Target, a Peptidase M15A C-terminal domain-containing protein: MISKHISEKEATKSVTALRLGIDNTPNGDSLSNMKLVAKKVFEPLREWVGGAIKINSFYRSIALNEAIGGSNRSQHCQGRALDIDDIYNYKTNAEMFHYIKNNLDFDQMIWEFGNEDNPDWVHVSYVSEEKNRNKILKAVRDDGKTKYIDITNA

Starting design, a 68-residue minibinder: QRVIRLREFFDLSDPRVRRRLRYLAFQSPFRDELLDALDSGGEVYPASPEEYRGLVDFIRLAAEAIYQ

A model of the two together, with the target as the first chain:
């Protein structure tokens, strides 16, 4: 178990990894980082939500990240970031986003696509009390490409 | 080269299905093709037989992930 509500299977599941036969097993350092972000962000959020939260993505091995065209600086590759989704209807993605912003410490959080009222999912990372930036971005599609807008102080 | 019609695999009128498929597309080597299809008529036009096979395999696994 990564935490009370996160199994290792759930934290490493990937359709692309399954299709391509890519090993998505975290190393010990990544596991330690995963347990930390789960403890500092996910579990406090989960307690407030009062019900299940879908984990869309957590750990991504370097090979998996390359296969999906992800950033070579992705915090998922370190086990420091997770993507969450409100498919179980306890709280919306927007409500979870605002709760994290106002109540928890984090390194980077992203409002991923969607509309003005709700993102399609929420990305959040944690590094340490000393190094967390509390940076907030919004991901949008612009002319067929993804663009990230800094909204930390908006 | 054959067209892939996403509506044969997914109920694209359901916004929750569309949102979950958008996430899975974003996490795939077919990101731009699938996202463009979702923003338009739901059709993908693979550039090669190899891309066609990869897309079909991905789509079947994505449908399992969404509908299981």
């Amino acid at each position: 178990m990564i935490s009370k509500h996160i199994s290792e299977k759930e934290a490493t599941k990937s359709v692309t990894a399954l299709r391509l036969g890519i090993d998505n097993t975290p190393n010990g350092d990544s596991l330690s980082n995963m347990k930390l972000v789960a403890k500092k962000v996910f579990e406090p959020l989960r307690e407030w939500v009062g019900g299940a939260i879908k984990i869309n993505s957590f750990y991504r091995s370097i090979a998996l990240n390359e296969a999906i065209g992800g950033s070579n600086r992705s915090q998922h590759c370190q086990g420091r970031a997770l993507d969450i989704d409100d498919i179980y209807n306890y709280k919306t993605n927007a409500e979870m986003f605002h709760y994290i912003k106002n109540n928890l410490d984090f390194d980077q959080m992203i409002w991923e696509f969607g509309n003005e009222d709700n993102p399609d999912w929420v990305h959040v990372s944690y590094v340490s009390e000393e190094k967390n930036r509390n940076k907030i971005l919004k991901a949008v599609r612009d002319d067929g490409k993804t663009k990230y807008i800094d909204i930390t102080n908006a | 080269q054959r067209v892939i019609r996403l509506r044969e695999f997914f109920d694209l009128s359901d916004p929750r299905v569309r949102r979950r498929l958008r996430y899975l597309a974003f996490q795939s080597p077919f990101r731009d093709e699938l996202l463009d299809a979702l923003d338009s008529g739901g059709e993908v036009y693979p550039a090669s037989p190899e891309e066609y096979r990869g897309l079909v395999d991905f789509i079947r696994l994505a449908a399992e992930a969404i509908y299981q």

The target site offers a nonpolar side chain at Val15, an aromatic pair in Phe113 and Trp121, a polar patch around Asn56, Ser57 and Arg60, and an acidic group of Asp85, Asp86 and Asp120. The binder's first helix and the following loop span these features. Its second helix meets target Arg141, and its third lies against target Val15, Leu18 and Arg19. All structures and binding changes here are computed predictions, not experimental observations.

## Candidate 1

Problem: Might a binder with serine in place of Leu24 and alanine in place of Phe58 bind more poorly?

Solution: Yes, far poorer binding is expected. Both original residues rest against target Val15, and the candidate cannot be placed reliably on the target. Stripping nonpolar cover from that valine is a plausible cause, though the mutations cannot be judged separately.

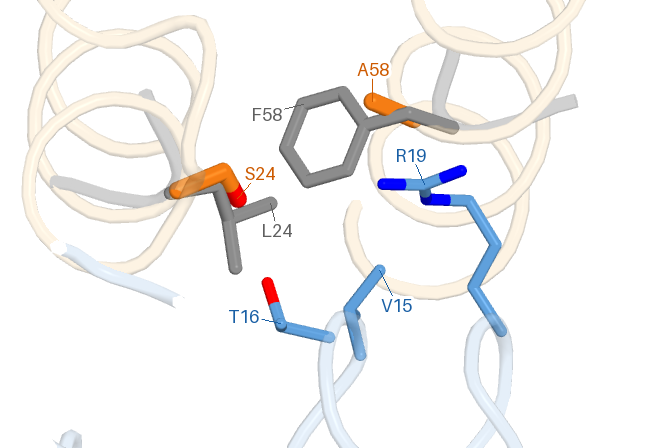
Ser24 and Ala58, overlaid on the earlier pose near target Val15, Thr16 and Arg19, with old side chains gray, new ones orange and target residues blue. In every panel, a dashed line is a polar contact in that particular model; the text goes by what most predictions agree on, which may be fewer bonds.

## Candidate 2

Problem: True or false: methionine in place of binder Arg22, with asparagine in place of Asp36, changes binding very little.

Solution: False; predicted binding improves. Position 22 trades a salt bridge with target Asp120 for packing against target Phe113 and Arg141, which suits flexible, nonpolar methionine. Binder Asn36 holds Arg141 by a hydrogen bond instead of a salt bridge. Binder Asp32 also loses its bridge to that arginine, while Asp39 settles against it. Both mutations are carried forward.

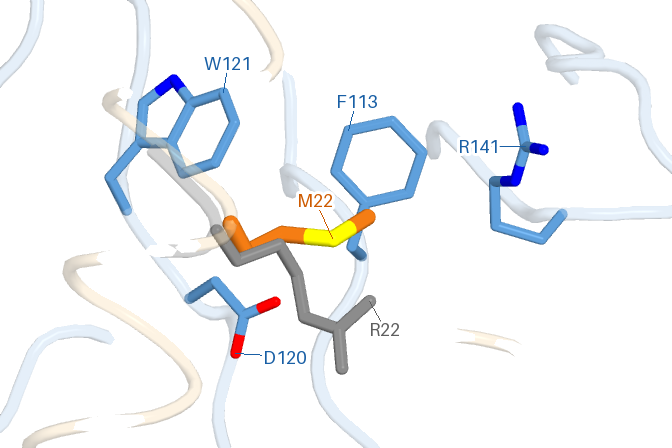
Methionine in place of Arg22, with target Phe113, Asp120, Trp121 and Arg141.

## Candidate 3

Problem: Predict how lysine in place of binder Arg19 and tyrosine in place of Arg31 affect complex formation.

Solution: Complex formation is predicted to be strongly disfavoured. In the best design so far, binder Arg19 forms salt bridges with target Asp85 and Asp86, and Arg31 hydrogen-bonds to the backbone of target Ile68. No trustworthy arrangement emerges without them. Lysine keeps the charge but may miss arginine's broad hydrogen-bonding end; the tyrosine could equally be responsible.

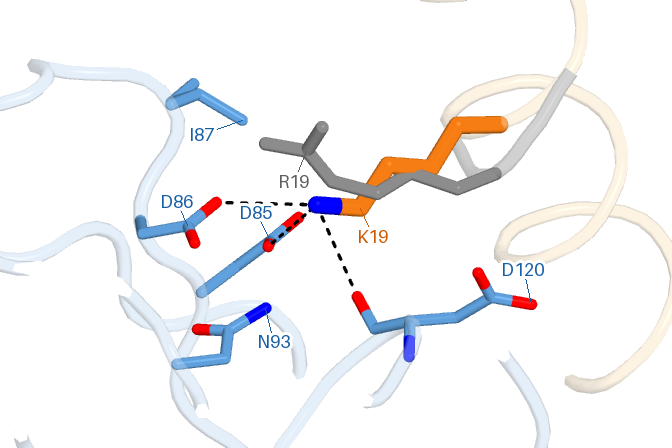
Lysine in place of binder Arg19, near target Asp85, Asp86 and Asp120.

## Candidate 4

Problem: Briefly, what is the expected effect of isoleucine in place of binder Leu35?

Solution: It is expected to diminish binding. Either side chain touches target Arg141, but binder Met22 and Asp39 stop packing against that arginine, while Asp32 regains its salt bridge. Branching nearer the backbone may disturb the local fit, although these contacts do not settle the cause.

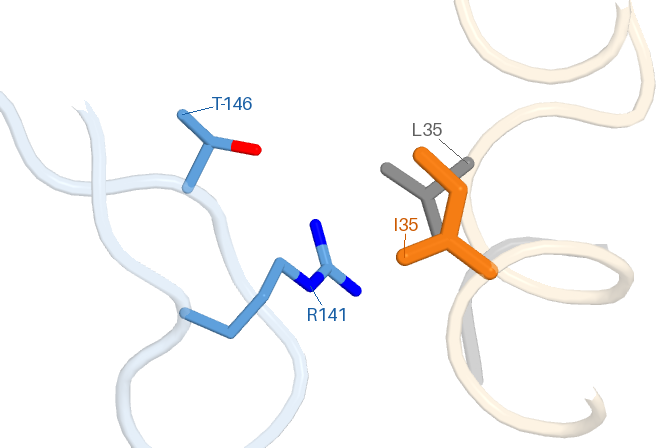
Isoleucine in place of Leu35, beside target Arg141 and Thr146.

## Candidate 5

Problem: Categorise tryptophan in place of binder Arg19, with tyrosine in place of Arg20: affinity-enhancing, affinity-reducing or affinity-neutral.

Solution: The pair is predicted to be sharply affinity-reducing. Binder Arg19 paired with target Asp85 and Asp86, whereas Arg20 only grazed target Asp85 and Ile87. The new complex is too uncertain to describe, but bulky, uncharged rings seem poorly matched to this acidic patch.

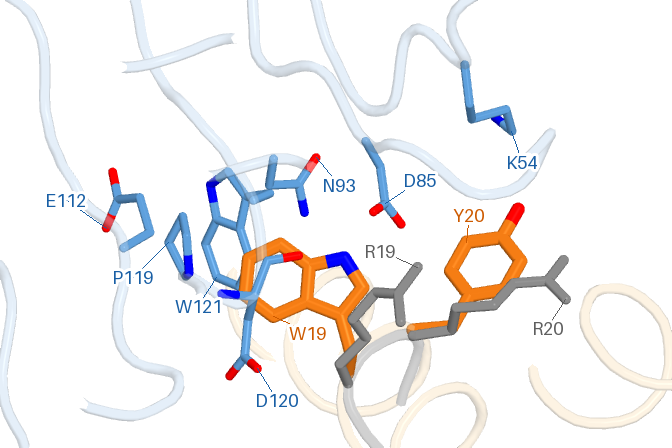
Trp19 and Tyr20, overlaid on the earlier pose near target Lys54, Asp85, Asp120 and Trp121.

## Candidate 6

Problem: Would histidine in place of binder Phe26, with tryptophan in place of Leu61, mature affinity?

Solution: No, predicted affinity erodes severely. His26 still meets target Phe113 and Trp121, though with a smaller, more polar ring. Trp61 keeps target Val15 and Arg19 and adds Thr16. Despite new contacts elsewhere, binder Leu24 leaves Val15 and binder Gln27 loses its backbone hydrogen bond to Thr16. Weaker aromatic packing, crowding by tryptophan, or both may be at work.

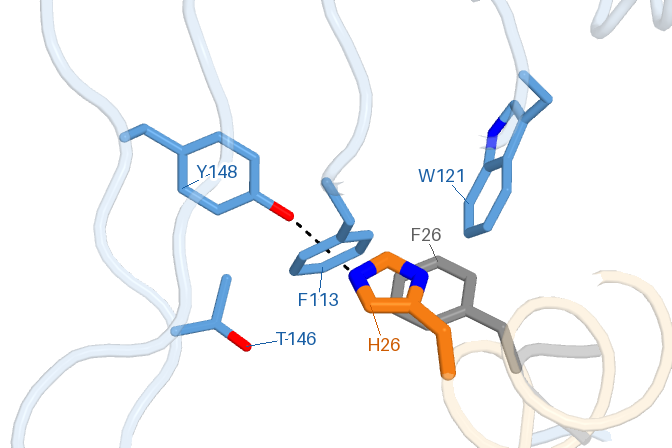
Histidine in place of Phe26, with target Phe113, Trp121, Thr146 and Tyr148.

## Candidate 7

Problem: Might phenylalanine in place of binder Arg31 and glutamate in place of Leu35 weaken binding?

Solution: Yes, much weaker binding is expected, and no dependable bound structure emerges. Phenylalanine cannot supply arginine's hydrogen bond to the backbone of target Ile68. Glutamate might attract target Arg141, but offers less nonpolar surface than the leucine that lay against it. Either change could account for the loss.

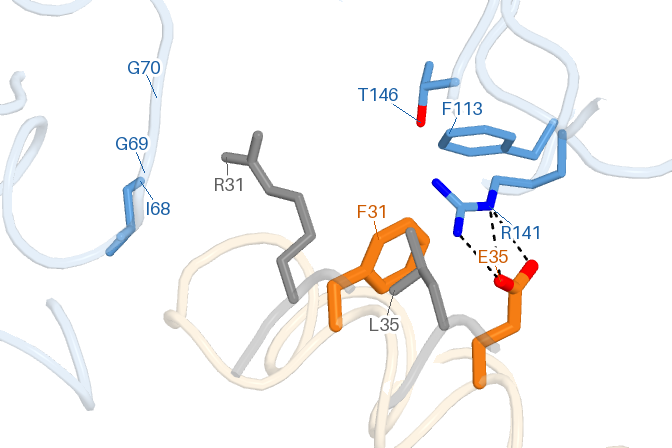
Phenylalanine in place of Arg31 and glutamate in place of Leu35, near target Ile68, Phe113 and Arg141.

## Candidate 8

Problem: True or false: compared with the best design so far, alanine in place of Asn36 changes binding very little.

Solution: False; predicted binding deteriorates. Binder Asn36 hydrogen-bonds to target Arg141, which the short, nonpolar alanine hardly reaches. With no other contact changing, that bond appears to be useful.

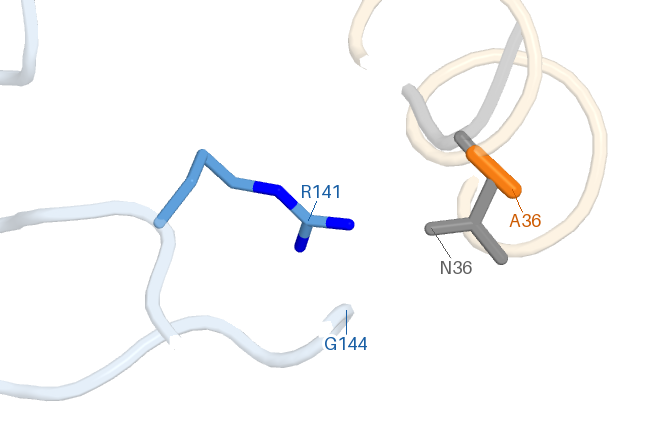
Alanine in place of Asn36, near target Arg141 and Gly144.

## Candidate 9

Problem: Predict the effect on complex formation of histidine in place of binder Arg19 and threonine in place of Asn36.

Solution: The complex is predicted to be heavily disfavoured. His19 hydrogen-bonds to target Asp85 and the Asp120 backbone, but the salt bridges to Asp85 and Asp86 disappear. Thr36 loses the bond to target Arg141 and finds no lasting partner. Binder Met22 and Leu35 also lose packing, so the damage probably spans both regions.

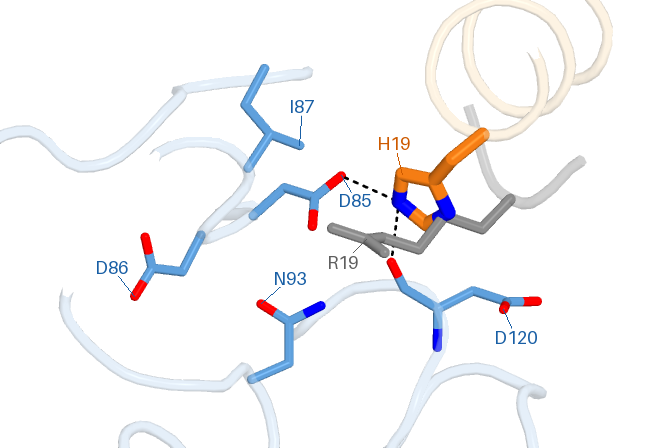
Histidine in place of binder Arg19, near target Asp85, Asp86 and Asp120.

## Candidate 10

Problem: What should tryptophan in place of binder Asp39 do to binding?

Solution: It is expected to diminish binding greatly. Aspartate both touches target Arg141 and pairs with its charge; tryptophan only touches it. Binder Met22 also slips off that arginine, and binder Arg20 nears the similarly charged target Lys54. New polar contacts from binder Arg16 and Asp32 apparently fail to compensate.

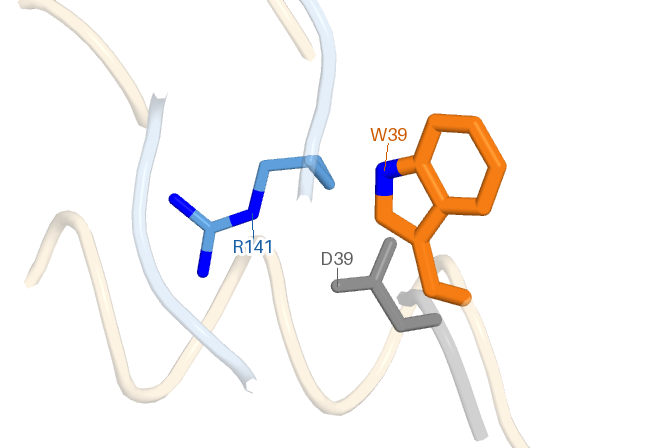
Tryptophan in place of Asp39, beside target Arg141.

## Candidate 11

Problem: Is tyrosine in place of binder Leu61 affinity-enhancing, affinity-reducing or affinity-neutral?

Solution: It is modelled as affinity-reducing. Like leucine, tyrosine lies against target Val15 and Arg19. Binder Arg20 gains polar partners but approaches positive target Lys54, and binder Met22, Tyr23 and Phe30 each lose some packing. The larger ring may shift how the binder sits.

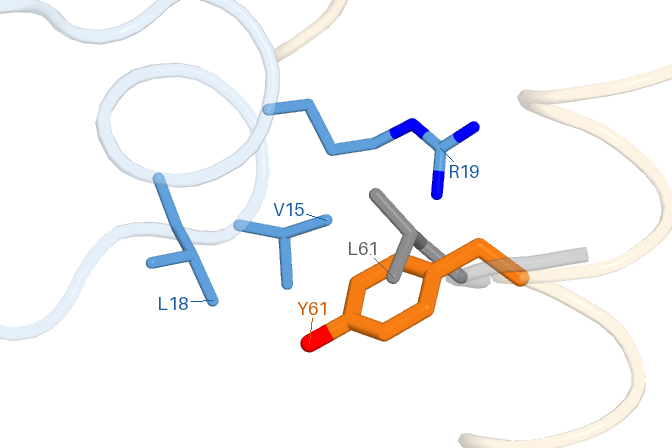
Tyrosine in place of Leu61, with target Val15, Leu18 and Arg19.

## Candidate 12

Problem: Would glutamate in place of binder Ala65 be considered an affinity-maturing mutation?

Solution: Yes, it is predicted to mature affinity. Alanine, in the third helix, only brushes target Val15. Glutamate lies against that valine and forms salt bridges with target Lys13 and Lys54. Its length and negative charge probably explain the gain, even with binder Arg20 now close to Lys54. The mutation is carried forward.

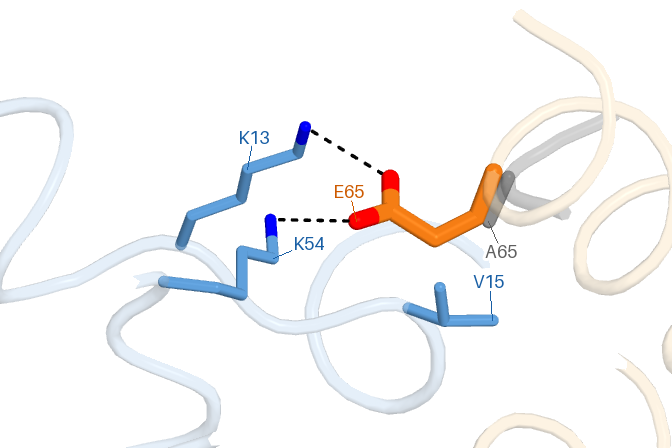
Glutamate in place of Ala65, with target Lys13, Val15 and Lys54.

## Candidate 13

Problem: Might histidine in place of binder Asn36 and lysine in place of Asp57 give poorer binding?

Solution: Yes, far poorer binding is expected. His36 gives up the hydrogen bond to target Arg141 and makes no stable contact, while binder Asp39 loses its packing there. Lys57 lies against target Arg19, which aspartate scarcely reached, but brings a positive charge toward another. Both mutations plausibly contribute.

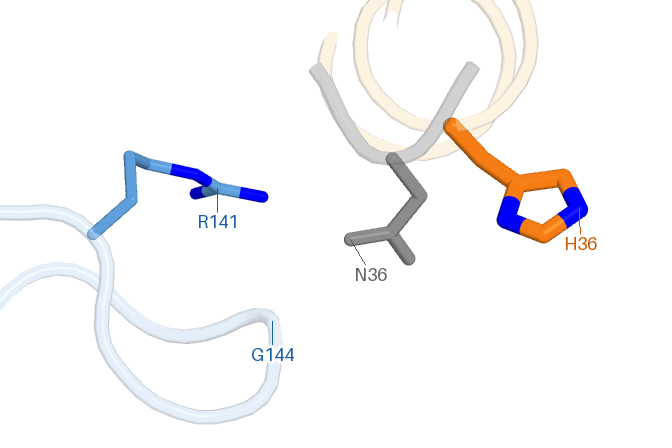
Histidine in place of Asn36, near target Arg141 and Gly144.

## Candidate 14

Problem: True or false: glutamine in place of binder Arg19 makes little difference to binding.

Solution: False; computed binding worsens. Glutamine hydrogen-bonds to target Asp85, Asp86 and the Asp120 backbone, but cannot keep arginine's salt bridge with Asp85. Binder Arg16 picks up a bridge to Asp86 without rescuing the result, which suggests that charge at position 19 adds something beyond hydrogen bonds.

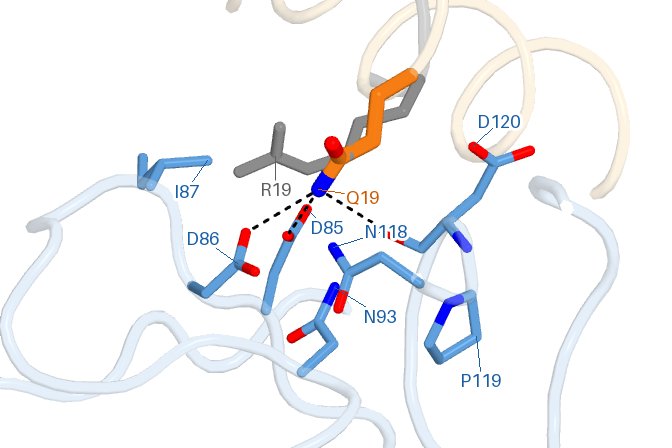
Glutamine in place of binder Arg19, near target Asp85, Asp86 and Asp120.

## Candidate 15

Problem: Predict how aspartate in place of binder Gly54 affects complex formation.

Solution: It is predicted to leave complex formation essentially unaffected. Both residues merely skim target Arg19 from the third helix, so the added charge seems to find no close partner. Binder Tyr23 gains contacts with target Ser57 and Asp83, without evident benefit. The mutation is not kept.

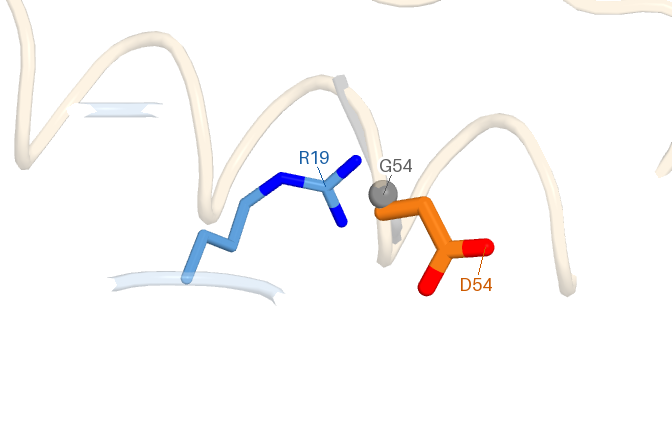
Aspartate in place of Gly54, near target Arg19.

## Candidate 16

Problem: In short, what effect is expected from leucine in place of binder Arg16 and phenylalanine in place of Pro29?

Solution: They are expected to diminish binding greatly. Leu16 still touches target Ile87 but cannot hydrogen-bond to its backbone as arginine did. Pro29 rested on target Thr16, whereas Phe29 only grazes target Ile68. The lost bond may matter, as may the loss of proline's rigidity in the binder loop.

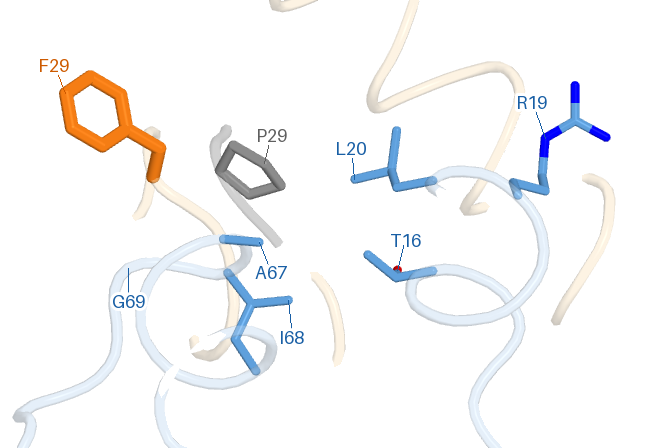
Phenylalanine in place of Pro29, near target Thr16, Arg19 and Ile68.

## Candidate 17

Problem: Categorise histidine in place of binder Tyr23, with glutamate in place of Gln27: affinity-enhancing, affinity-reducing or affinity-neutral.

Solution: The pair is predicted to be affinity-enhancing. His23 keeps tyrosine's packing against target Asn56, Ser57 and Trp121, and exchanges a hydrogen bond to the Asn56 backbone for bonds to target Ser57 and Asp83. Glu27 turns a hydrogen bond with target Arg60 into a salt bridge and adds contacts with target Ser57 and Ile68. This richer network probably outweighs glutamate's closeness to negative Asp83. Binder Asp32 also pairs with target Arg141 and Lys145, although binder Met22 and Asp39 lose packing on Arg141. Both mutations are carried forward.

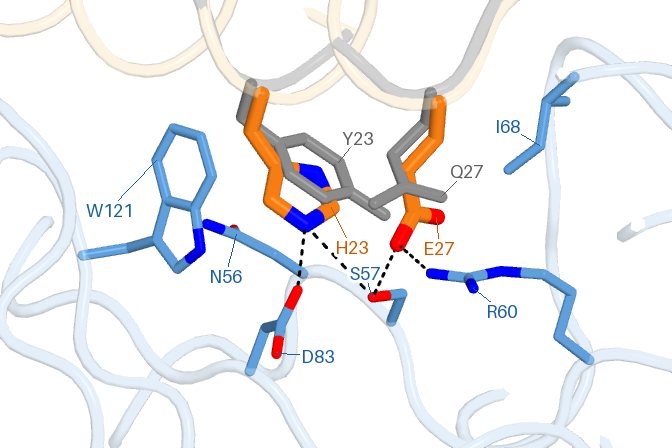
Histidine in place of Tyr23 and glutamate in place of Gln27, with target Asn56, Ser57, Arg60 and Asp83.

## Candidate 18

Problem: Would glutamate in place of both binder Asp39 and Asp57 mature affinity?

Solution: No, predicted affinity stays about flat. Glu39 keeps the salt bridge to target Arg141 and adds packing, while Glu57 adds a bridge to target Arg19. Binder Asn36 loses touch with target Gly144. The contacts do not explain why the additions bring no gain, and neither mutation is kept.

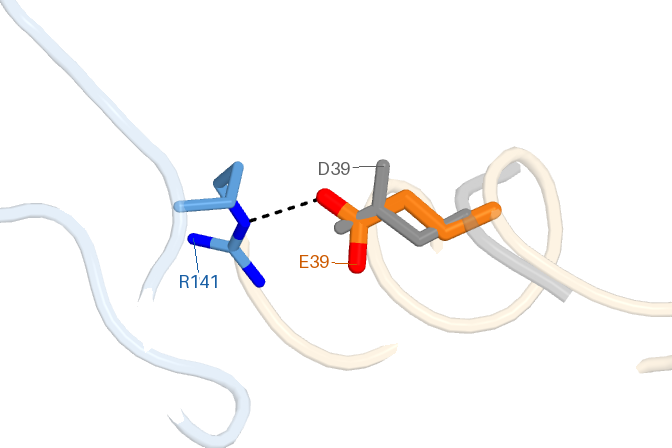
Glutamate in place of Asp39, beside target Arg141.

## What the target wants

The best design overall is candidate 17: QRVIRLREFFDLSDPRVRRRLMHLAFESPFRDELLNALDSGGEVYPASPEEYRGLVDFIRLAAEEIYQ

It carries Met22, His23, Glu27, Asn36 and Glu65, and is predicted to bind far better than the starting design, with a confidently modelled interface.

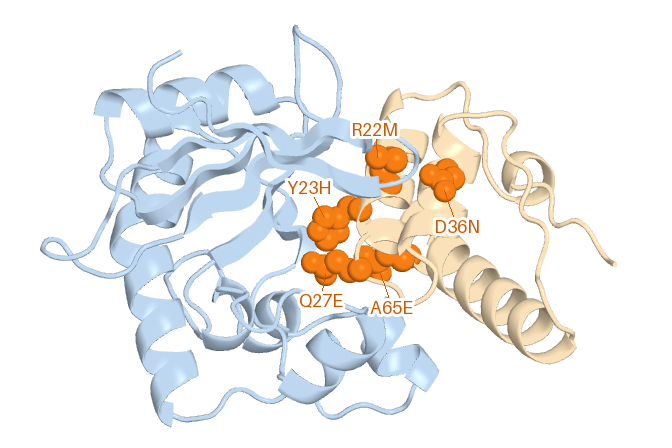
The whole final complex, with the target pale blue, the binder pale orange and side chains that differ from the start as orange spheres.

The predictions favour charges matched to each patch of the target. Single mutations support arginine at binder position 19 facing target Asp85 and Asp86, an acidic residue at 39 facing target Arg141, and glutamate at 65 reaching target Lys13 and Lys54. They also favour binder Asn36 for its hydrogen bond to Arg141, and leucine for packing at binder positions 35 and 61.

Other preferences rest on paired mutations and are less certain. The predictions favour binder Met22 and Phe26 against the target's aromatic pair, binder Leu24 and Phe58 over target Val15, and binder His23 with Glu27 in the polar patch. They also support retaining binder Arg16 and Arg31, which bond to the target backbone, and Pro29 in the binder loop.

The predictions argue against replacing binder Arg19, uncovering target Val15, or putting large aromatic rings at binder positions 39 and 61. Extra contacts alone are no guide: the acidic mutations near target Arg19 bring no predicted gain, even where a new salt bridge forms.